Nanobody mutations against hemophilin

The target is hemophilin: MKISQLFLGLVACSTAFAYAGIDGISSNESNIKIGAAANASHPGGVAAVSVQAAGAPYNAFTGFSSLKGLAQAFAAQGTSNTNVTVGSKTFNISHIPVSAMPPSHSALGNFNFGQVGTQEVYFGEWWKAGDTPASASHTVYYAGDNTNTTVPTAGTATYTVAGINGSASNLLSGTFTANYGAGTLEGTLTGTGTAVSSLSLDGVAFNPGTAAFAGLATANGTAGVDNSGVVQGQFFGANASALAGIAQFDNVSYNTAFGGAKN

The starting nanobody, numbered sequentially like the target: EVQLVESGGGLVQPGGSLTLSCAASGFTLIYLGVAWYRQAPGKKRELVAGINDGGSTDYMDSVKGRFTISRDNAKNSVYLQMNSLRAEDTAVYYCAAWFDIFPPIRYWGQGTLVTVSS

Structure prediction before any mutation:
């Protein structure tokens, strides 16, 4: 990317040109939309997020790679960016509290999000400035580059999975098992220091050979059992090398985003 | 406190050289784009040189081959080496840094004066 164009002002990428190959879902598109942004180092664009709740100019699409850079650069102000190992897999976790932002950005809200290894696959959460993960604004999402995604039609595999539920420092973790022939995804995430202490997939399925999966979830935690969870997600990468998804609950404090790397 | 501080300006004869420095505190420069701008009296501020977070550089046509922008990540600083200086290079030089988010976060230094005269 030429620096002279960057220095003359912000260049917003049109979703029409940068959107190809990026897939994702948000639990509340009035708060957060998923899309693509231009990036000179990644022809075809990068996975991106829009803060819809704050309106213009916040609602243009920002790449997760740019937010990761913000989390890295502003550590002295209260952000963080940390590689977290779960089993043998690495997740890069970013924390951007709105309190770490300059006054000009007081409406950005709060981000916690993870990247599956170094793949262009992200999963995370957001809530409005002044709110908490227990507030109605608690939104979860995933986004990733679907360009080279293929899903096996037979056999089974396990995934090492991390979950984000209200904290960037206390993750949920566990193993999901995909049966590609049967089109099923099963498993449980557990953790401490979060509103959710356990989250189990319930009837999560996909059509064999396709990337998208959906189903239900049950969670237990600080507010007891909630069996209202709706799961949406997908596989990413060659041989379904990664997955990401969300579980959205009636109790919004249980809203969870997850990402996984194939074992 | 978040700030950029320029240094290295001064009076120099035509054909001479100066090195400008831009040091950051309160945030880490290696994750973002950094540029030098200049403003001569009565003129609009113009982009002189820039370096992105990947190390790629770009220059305005009139300074190509004479000016070099570089980054020292260990010192959280960016430099502008100015060689073969001309009278038309006389200006206040500003360092700017930004994050490419919406709205963009941009920081400016206070400027350092470069005077090229015989």
């Amino acid at each position: 990317m030429k620096i002279s164009q960057l220095f003359l002002g912000l260049v917003a990428c049109s979703t029409a040109f940068a959107y190809a190959g990026i897939d994702g879902i948000s639990s509340n598109e009035s708060n957060i939309k998923i899309g693509a942004a231009a990036n000179a180092s990644h022809p075809g664009g990068v996975a991106a997020v829009s803060v819809q709740a704050a309106g213009a100019p916040y609602n243009a699409f920002t790449g997760f790679s740019s937010l990761k850079g913000l989390a890295q650069a502003f550590a002295a102000q209260g952000t963080s960016n940390t590689n977290v190992t779960v089993g043998s897999k690495t997740f890069n976790i970013s924390h951007i509290p709105v309190s770490a932002m300059p006054p000009s950005h007081s409406a950005l809200g709060n981000f916690n999000f993870g990247q599956v290894g170094t793949q262009e696959v992200y999963f995370g959460e957001w809530w409005k400035a002044g709110d908490t993960p227990a507030s109605a604004s608690h939104t979860v999402y995933y986004a990733g580059d679907n360009t080279n995604t293929t899903v096996p039609t037979a056999g089974t595999a396990t995934y090492t999975v991390a979950g984000i539920n209200g904290s960037a420092s206390n993750l949920l973790s566990g193993t999901f098992t995909a049966n590609y022939g049967a089109g099923t995804l099963e498993g449980t995430l557990t953790g401490t220091g979060t509103a959710v202490s356990s989250l189990s997939l319930d009837g999560v399925a996909f059509n064999p050979g396709t990337a998208a999966f959906a189903g239900l979830a049950t969670a237990n935690g600080t507010a007891g059992v909630d069996n209202s969870g709706v799961v949406q997600g997908q596989f990413f990468g060659a041989n379904a090398s990664a997955l990401a998804g969300i579980a959205q609950f009636d109790n919004v404090s249980y809203n969870t985003a997850f990402g996984g790397a194939k074992n | 406190e978040v700030q950029l501080v320029e240094s290295g300006g001064g009076l120099v004869q035509p054909g001479g050289s100066l090195t400008l420095s831009c040091a950051a505190s309160g945030f880490t420069l290696i994750y973002l784009g950094v540029a030098w701008y200049r403003q001569a009296p009565g003129k609009k501020r113009e982009l002189v040189a820039g370096i992105n977070d990947g190390g790629s550089t770009d220059y305005m046509d009139s300074v190509k081959g004479r000016f070099t922008i570089s980054r020292d990540n260990a010192k959280n600083s960016v430099y502008l080496q100015m060689n073969s200086l001309r009278a038309e290079d006389t200006a206040v030089y500003y360092c700017a840094a930004w994050f490419d988010i919406f709205p963009p976060i941009r920081y400016w230094g206070q400027g350092t004066l470069v005077t090229v005269s015989s």

All structures and binding outcomes here are computed, not measured.

What does Asp100Glu/Pro104Thr do to the starting design? In its CDR3 loop, Asp100 grazes target Thr62 and Ser66, and Pro104 grazes target Leu10 and His105.

Prediction: The pair is expected to hurt greatly, and the nanobody has no reliable placement. The loop may change shape, but neither mutation can be singled out.

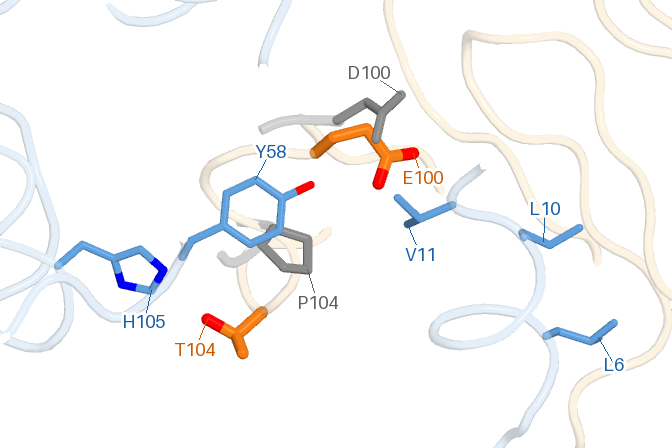
Asp100Glu/Pro104Thr with target Leu10 and His105, old side chains in gray, new ones in orange and target residues in blue. The close-ups each come from a single predicted structure, whose polar contacts are dashed; some don't hold up in repeat predictions, and the text doesn't count them.

How does Asp58Tyr/Pro103Glu fare? Asp58 in CDR2 brushes target Lys2, Ile3 and Ser4. Pro103 in CDR3 rests against target Pro57, Tyr58 and His105, with a backbone hydrogen bond to that histidine.

Prediction: The calculation strongly disfavors this candidate, and no dependable complex emerges. A charge may suit the proline's aromatic surroundings poorly, though the other mutation could contribute.

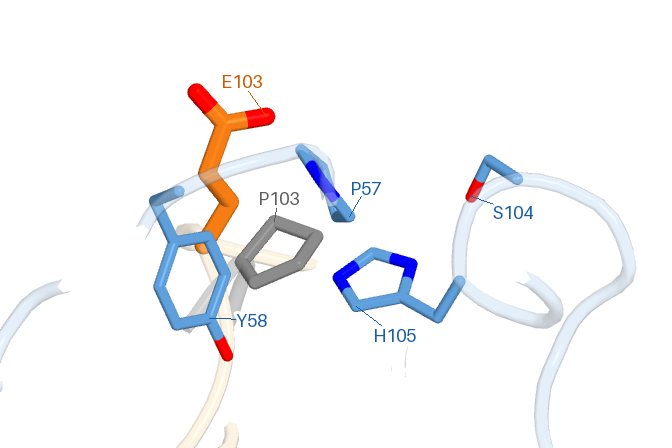
Pro103Glu with target Pro57, Tyr58 and His105.

What about Asn52Ser in CDR2, where the asparagine has no lasting target contact?

Prediction: It performs about the same in silico and is not kept. Serine makes no lasting contact either, which may explain the indifference.

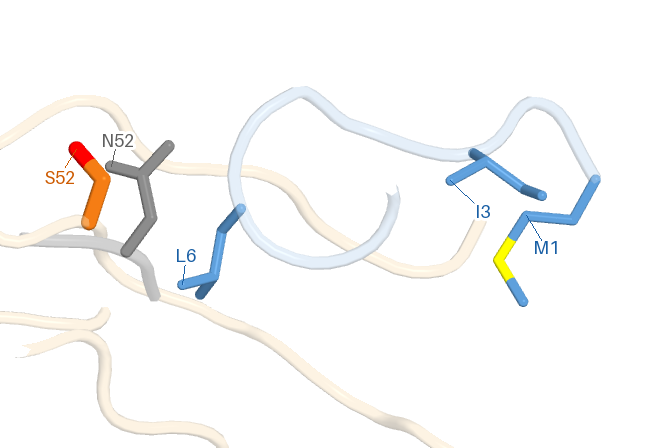
Asn52Ser with target Met1, Ile3 and Leu6.

What follows from Thr28Phe in CDR1? The threonine's backbone hydrogen-bonds to the backbone of target Ala73.

Prediction: This candidate underperforms badly in silico, leaving its position uncertain. A bulky ring may not fit where the backbones approach so closely.

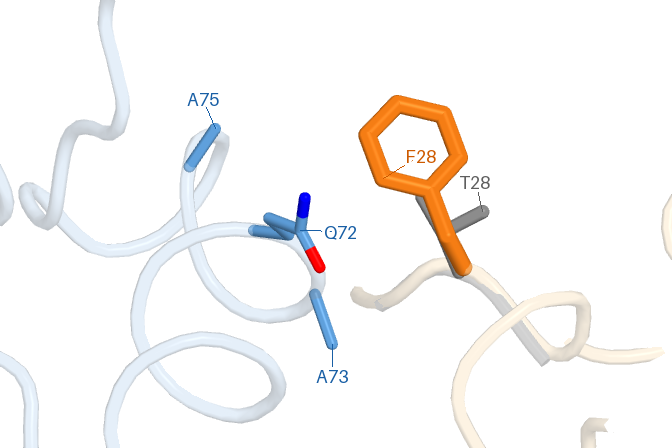
Thr28Phe with target Gln72 and Ala73.

How does Ile101Val/Pro103Gly compare? In CDR3, Ile101 lies against target Thr62, and Pro103 against target Pro57, Tyr58 and His105.

Prediction: It is heavily disfavored by the calculation, with no convincing binding arrangement. Both mutations remove nonpolar surface and glycine adds flexibility, so either could be responsible.

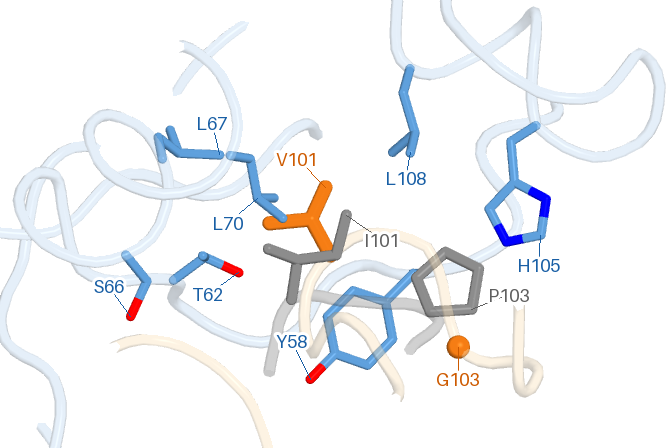
Ile101Val/Pro103Gly with target Tyr58, Thr62 and His105.

What does Pro104Gly do? This CDR3 proline only skims target Leu10 and His105.

Prediction: It is expected to hurt severely, and the complex cannot be modelled reliably. With so little direct contact, the proline probably serves to restrain the loop's backbone.

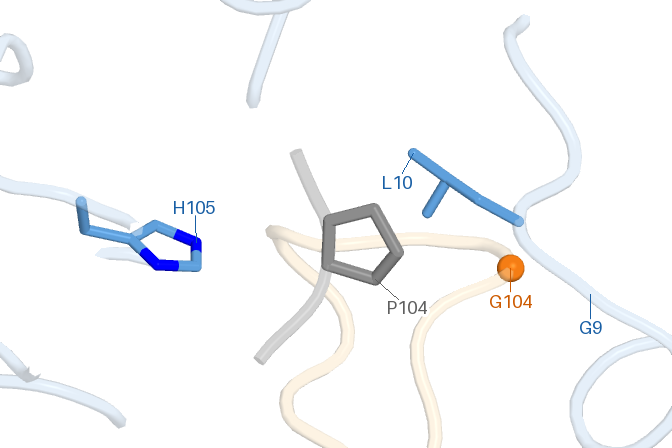
Pro104Gly with target Gly9, Leu10 and His105.

What about Val34Ala in CDR1, where the valine makes no consistent target contact?

Prediction: It outperforms the starting design in silico and becomes the running best. Alanine has no consistent contact either, but binder Phe99 gains packing against target Ser66. The smaller side chain may let the loops settle differently.

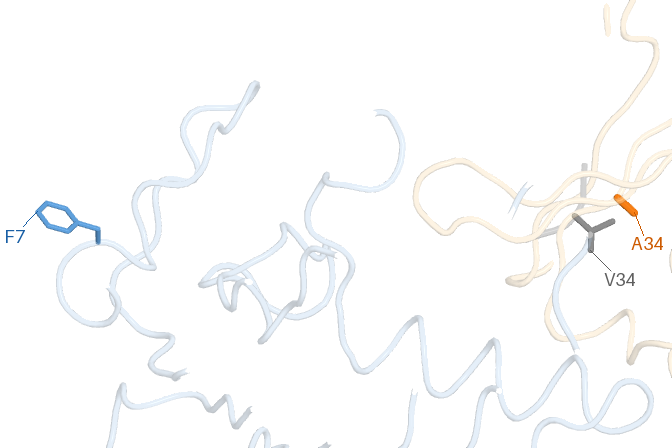
Val34Ala with target Phe7.

With Ala34 carried forward, how does Ile101Val fare alone? The CDR3 isoleucine leans on target Thr62.

Prediction: The calculation disfavors it. Valine still meets target Thr62, so the contacts do not explain the loss; the shorter side chain may fill the space less well.

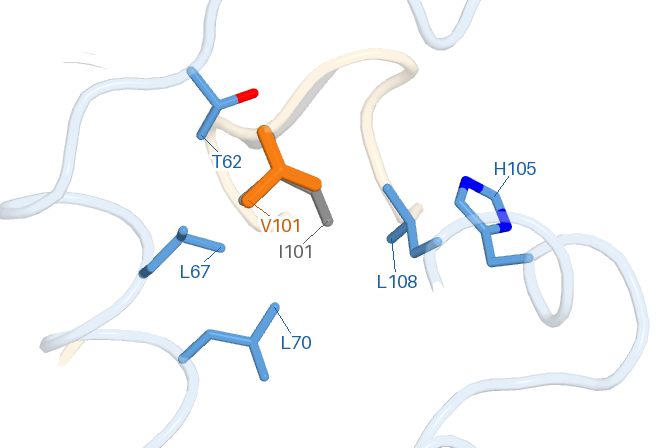
Ile101Val with target Thr62, Leu67 and Leu70.

What comes of Gly26Leu/Pro103Phe? Gly26 in CDR1 makes a backbone hydrogen bond to target Gln77, while Pro103 meets target Pro57, Tyr58 and His105.

Prediction: In silico, the pair underperforms the running best by a wide margin and finds no trustworthy placement. Phenylalanine is nonpolar but lacks proline's compact shape and backbone constraint, a possible cause that this pair cannot isolate.

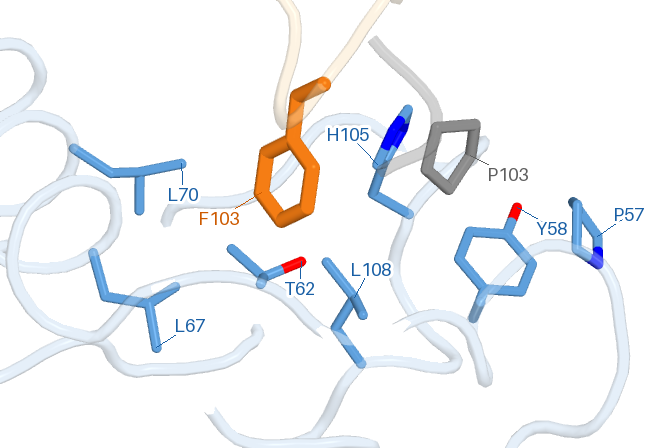
Pro103Phe with target Pro57, Tyr58 and His105.

What happens with Phe99Gln in CDR3? The ring lies against Ser66, Gly69 and Leu70 on a target helix.

Prediction: The mutation is expected to hurt greatly, and the binding geometry becomes uncertain. Target Gly69 probably leaves a flat patch that a ring covers better than a flexible, polar amide.

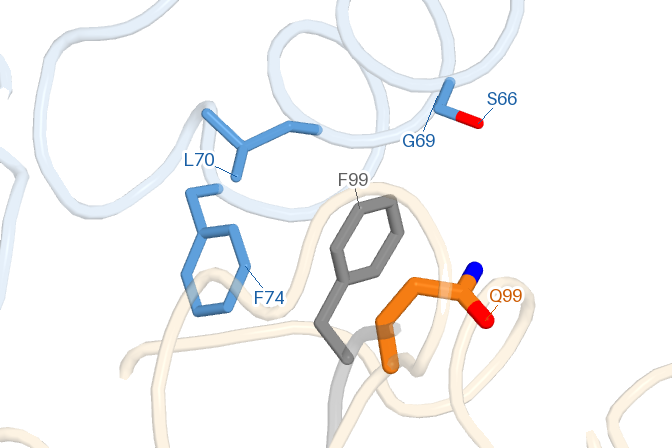
Phe99Gln with target Ser66, Gly69 and Leu70.

How does Pro103Gly do by itself? The proline contacts target Pro57, Tyr58 and His105.

Prediction: It is strongly disfavored by the calculation, with no credible complex. Replacing this proline is thus enough for a large predicted loss, probably by removing both packing and stiffness.

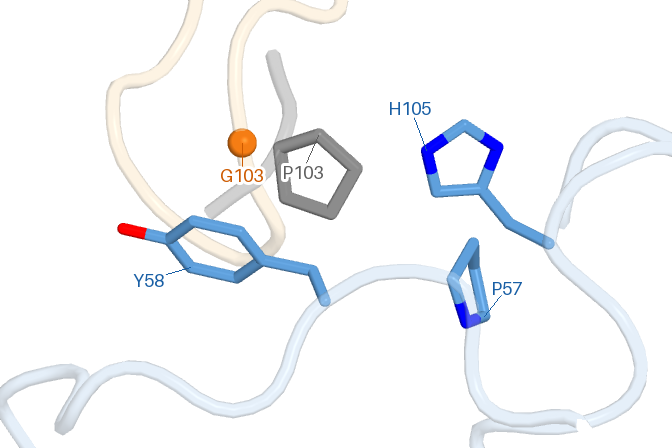
Pro103Gly with target Pro57, Tyr58 and His105.

And Gly26Leu by itself, at the CDR1 glycine whose backbone bonds to target Gln77?

Prediction: It underperforms in silico, although that bond survives. Binder Val2 loses target Gln77, and binder Phe99 trades target Ser66 and Gly69 for Ala73. Binder Tyr31 gains target Gly69, and binder Asp100 gains a backbone hydrogen bond to target Ser66. Leucine may nudge the nanobody into a poorer fit along the helix.

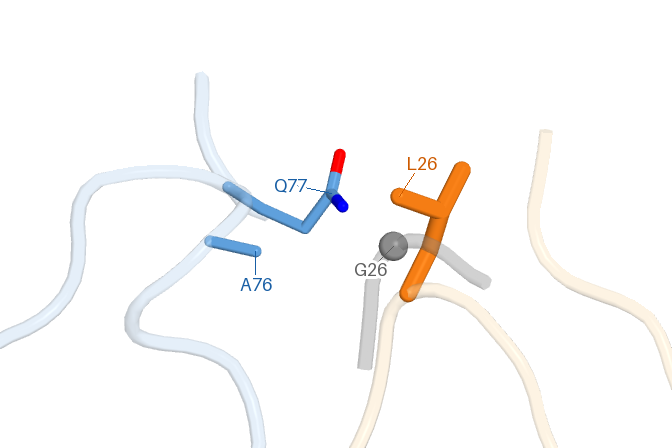
Gly26Leu with target Ala76 and Gln77.

What is the effect of Phe27Tyr/Ile105Leu? Phe27 in CDR1 touches target Phe74, and Ile105 in CDR3 touches target Pro102 and His105.

Prediction: The calculation sharply disfavors this candidate. Both positions keep their partners, and binder Leu105 adds target Phe74. Binder Val2 loses target Gln77, binder Phe99 swaps target Ser66 for Ala73, and binder Asp100 gains a backbone hydrogen bond to target Ser66. These shifts do not readily explain so large a loss; burying tyrosine's hydroxyl or altering the aliphatic branching might.

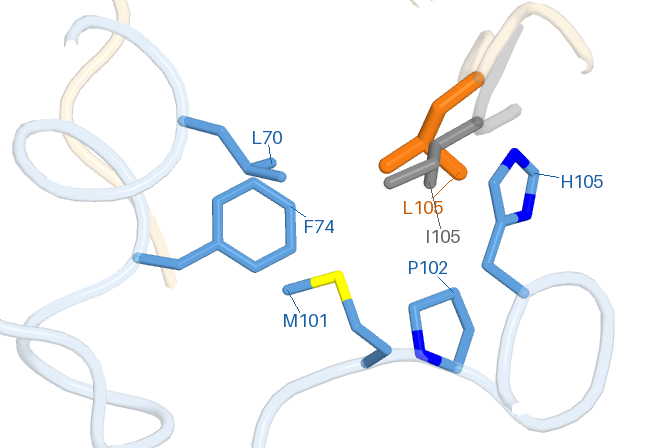
Ile105Leu with target Phe74, Pro102 and His105.

What about Gly33Asn/Asn52Ser, in CDR1 and CDR2? Neither original residue steadily touches the target.

Prediction: The pair is expected to help and joins Ala34 in the running best. Neither new residue makes steady contact, so the effect may be indirect. The earlier neutrality of Asn52Ser points toward Gly33Asn, but that result predates Ala34, and the mutations may cooperate.

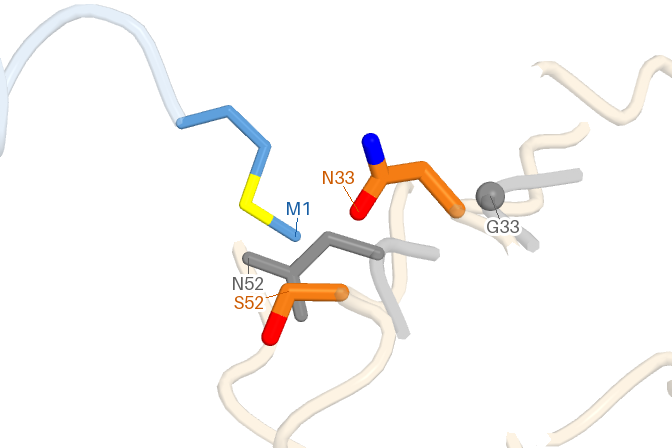
Gly33Asn/Asn52Ser with target Met1.

How does Pro103Gly fare in this background, where the proline still meets target Pro57, Tyr58 and His105?

Prediction: It again underperforms drastically in silico, without a reliable placement. The changes elsewhere apparently cannot substitute for the proline ring.

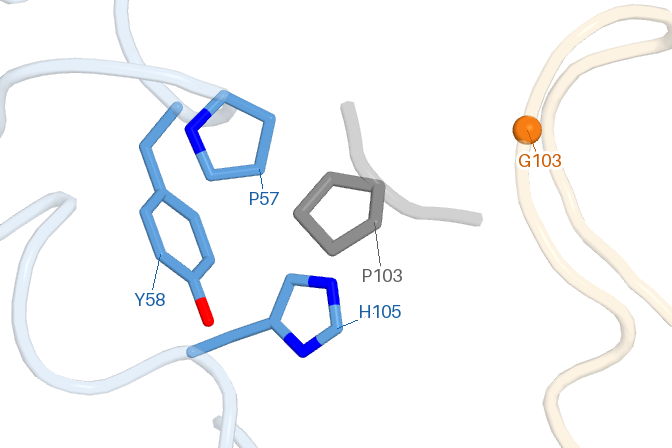
Pro103Gly with target Pro57, Tyr58 and His105.

What does Ser56Ile do in CDR2, where the serine has no persistent target contact?

Prediction: It is disfavored by the calculation. The isoleucine brushes target Phe7, while binder Leu47 gains packing against target Phe7 and binder Ile105 against target Phe74. These gains do not explain the loss; leaving a nonpolar side chain largely exposed may be costly.

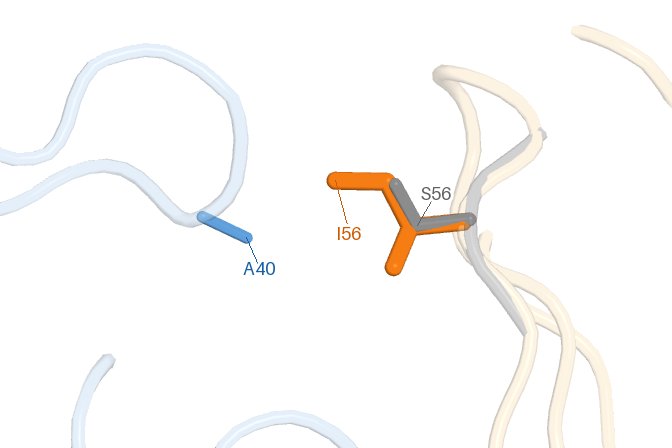
Ser56Ile with target Ala40.

The overall best design carries Gly33Asn/Val34Ala/Asn52Ser and far outperforms the start in silico, with moderate confidence in its modelled interface. Its sequence is: EVQLVESGGGLVQPGGSLTLSCAASGFTLIYLNAAWYRQAPGKKRELVAGISDGGSTDYMDSVKGRFTISRDNAKNSVYLQMNSLRAEDTAVYYCAAWFDIFPPIRYWGQGTLVTVSS

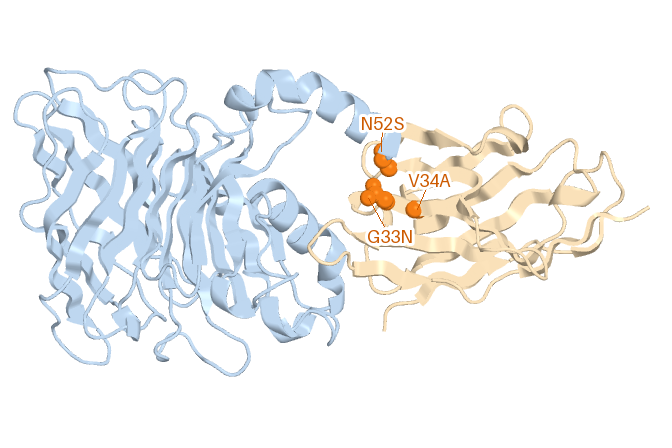
The final complex, with the target pale blue, the binder pale orange and the side chains of Gly33Asn/Val34Ala/Asn52Ser as orange spheres.

What does hemophilin want from a binder?

Along the target's helical stretch from Ser66 to Gln77, the predictions favor aromatic packing and close backbone approach. Binder Phe99 covers target Ser66, Gly69 and Leu70, binder Tyr31 meets target Gln72 and Ala73, and binder Phe27, Leu32 and Tyr107 gather around target Phe74. Binder Gly26 and Thr28 make backbone hydrogen bonds to target Gln77 and Ala73 respectively, and appear best kept small.

Around target Pro57, Tyr58 and His105, the predictions favor proline at binder position 103, backed by proline at 104. Isoleucine is preferred to valine at binder position 101, and binder Ile105 supplies nonpolar packing against target Pro102 and His105.

The calculation argues against glycine at either proline, glutamine at 99, bulk at 26 or 28, isoleucine at 56, and the Phe27Tyr/Ile105Leu pair. It favors keeping the contacting side chains and adjusting binder positions that lack steady contact, as with Ala34 and the combination of Asn33 and Ser52.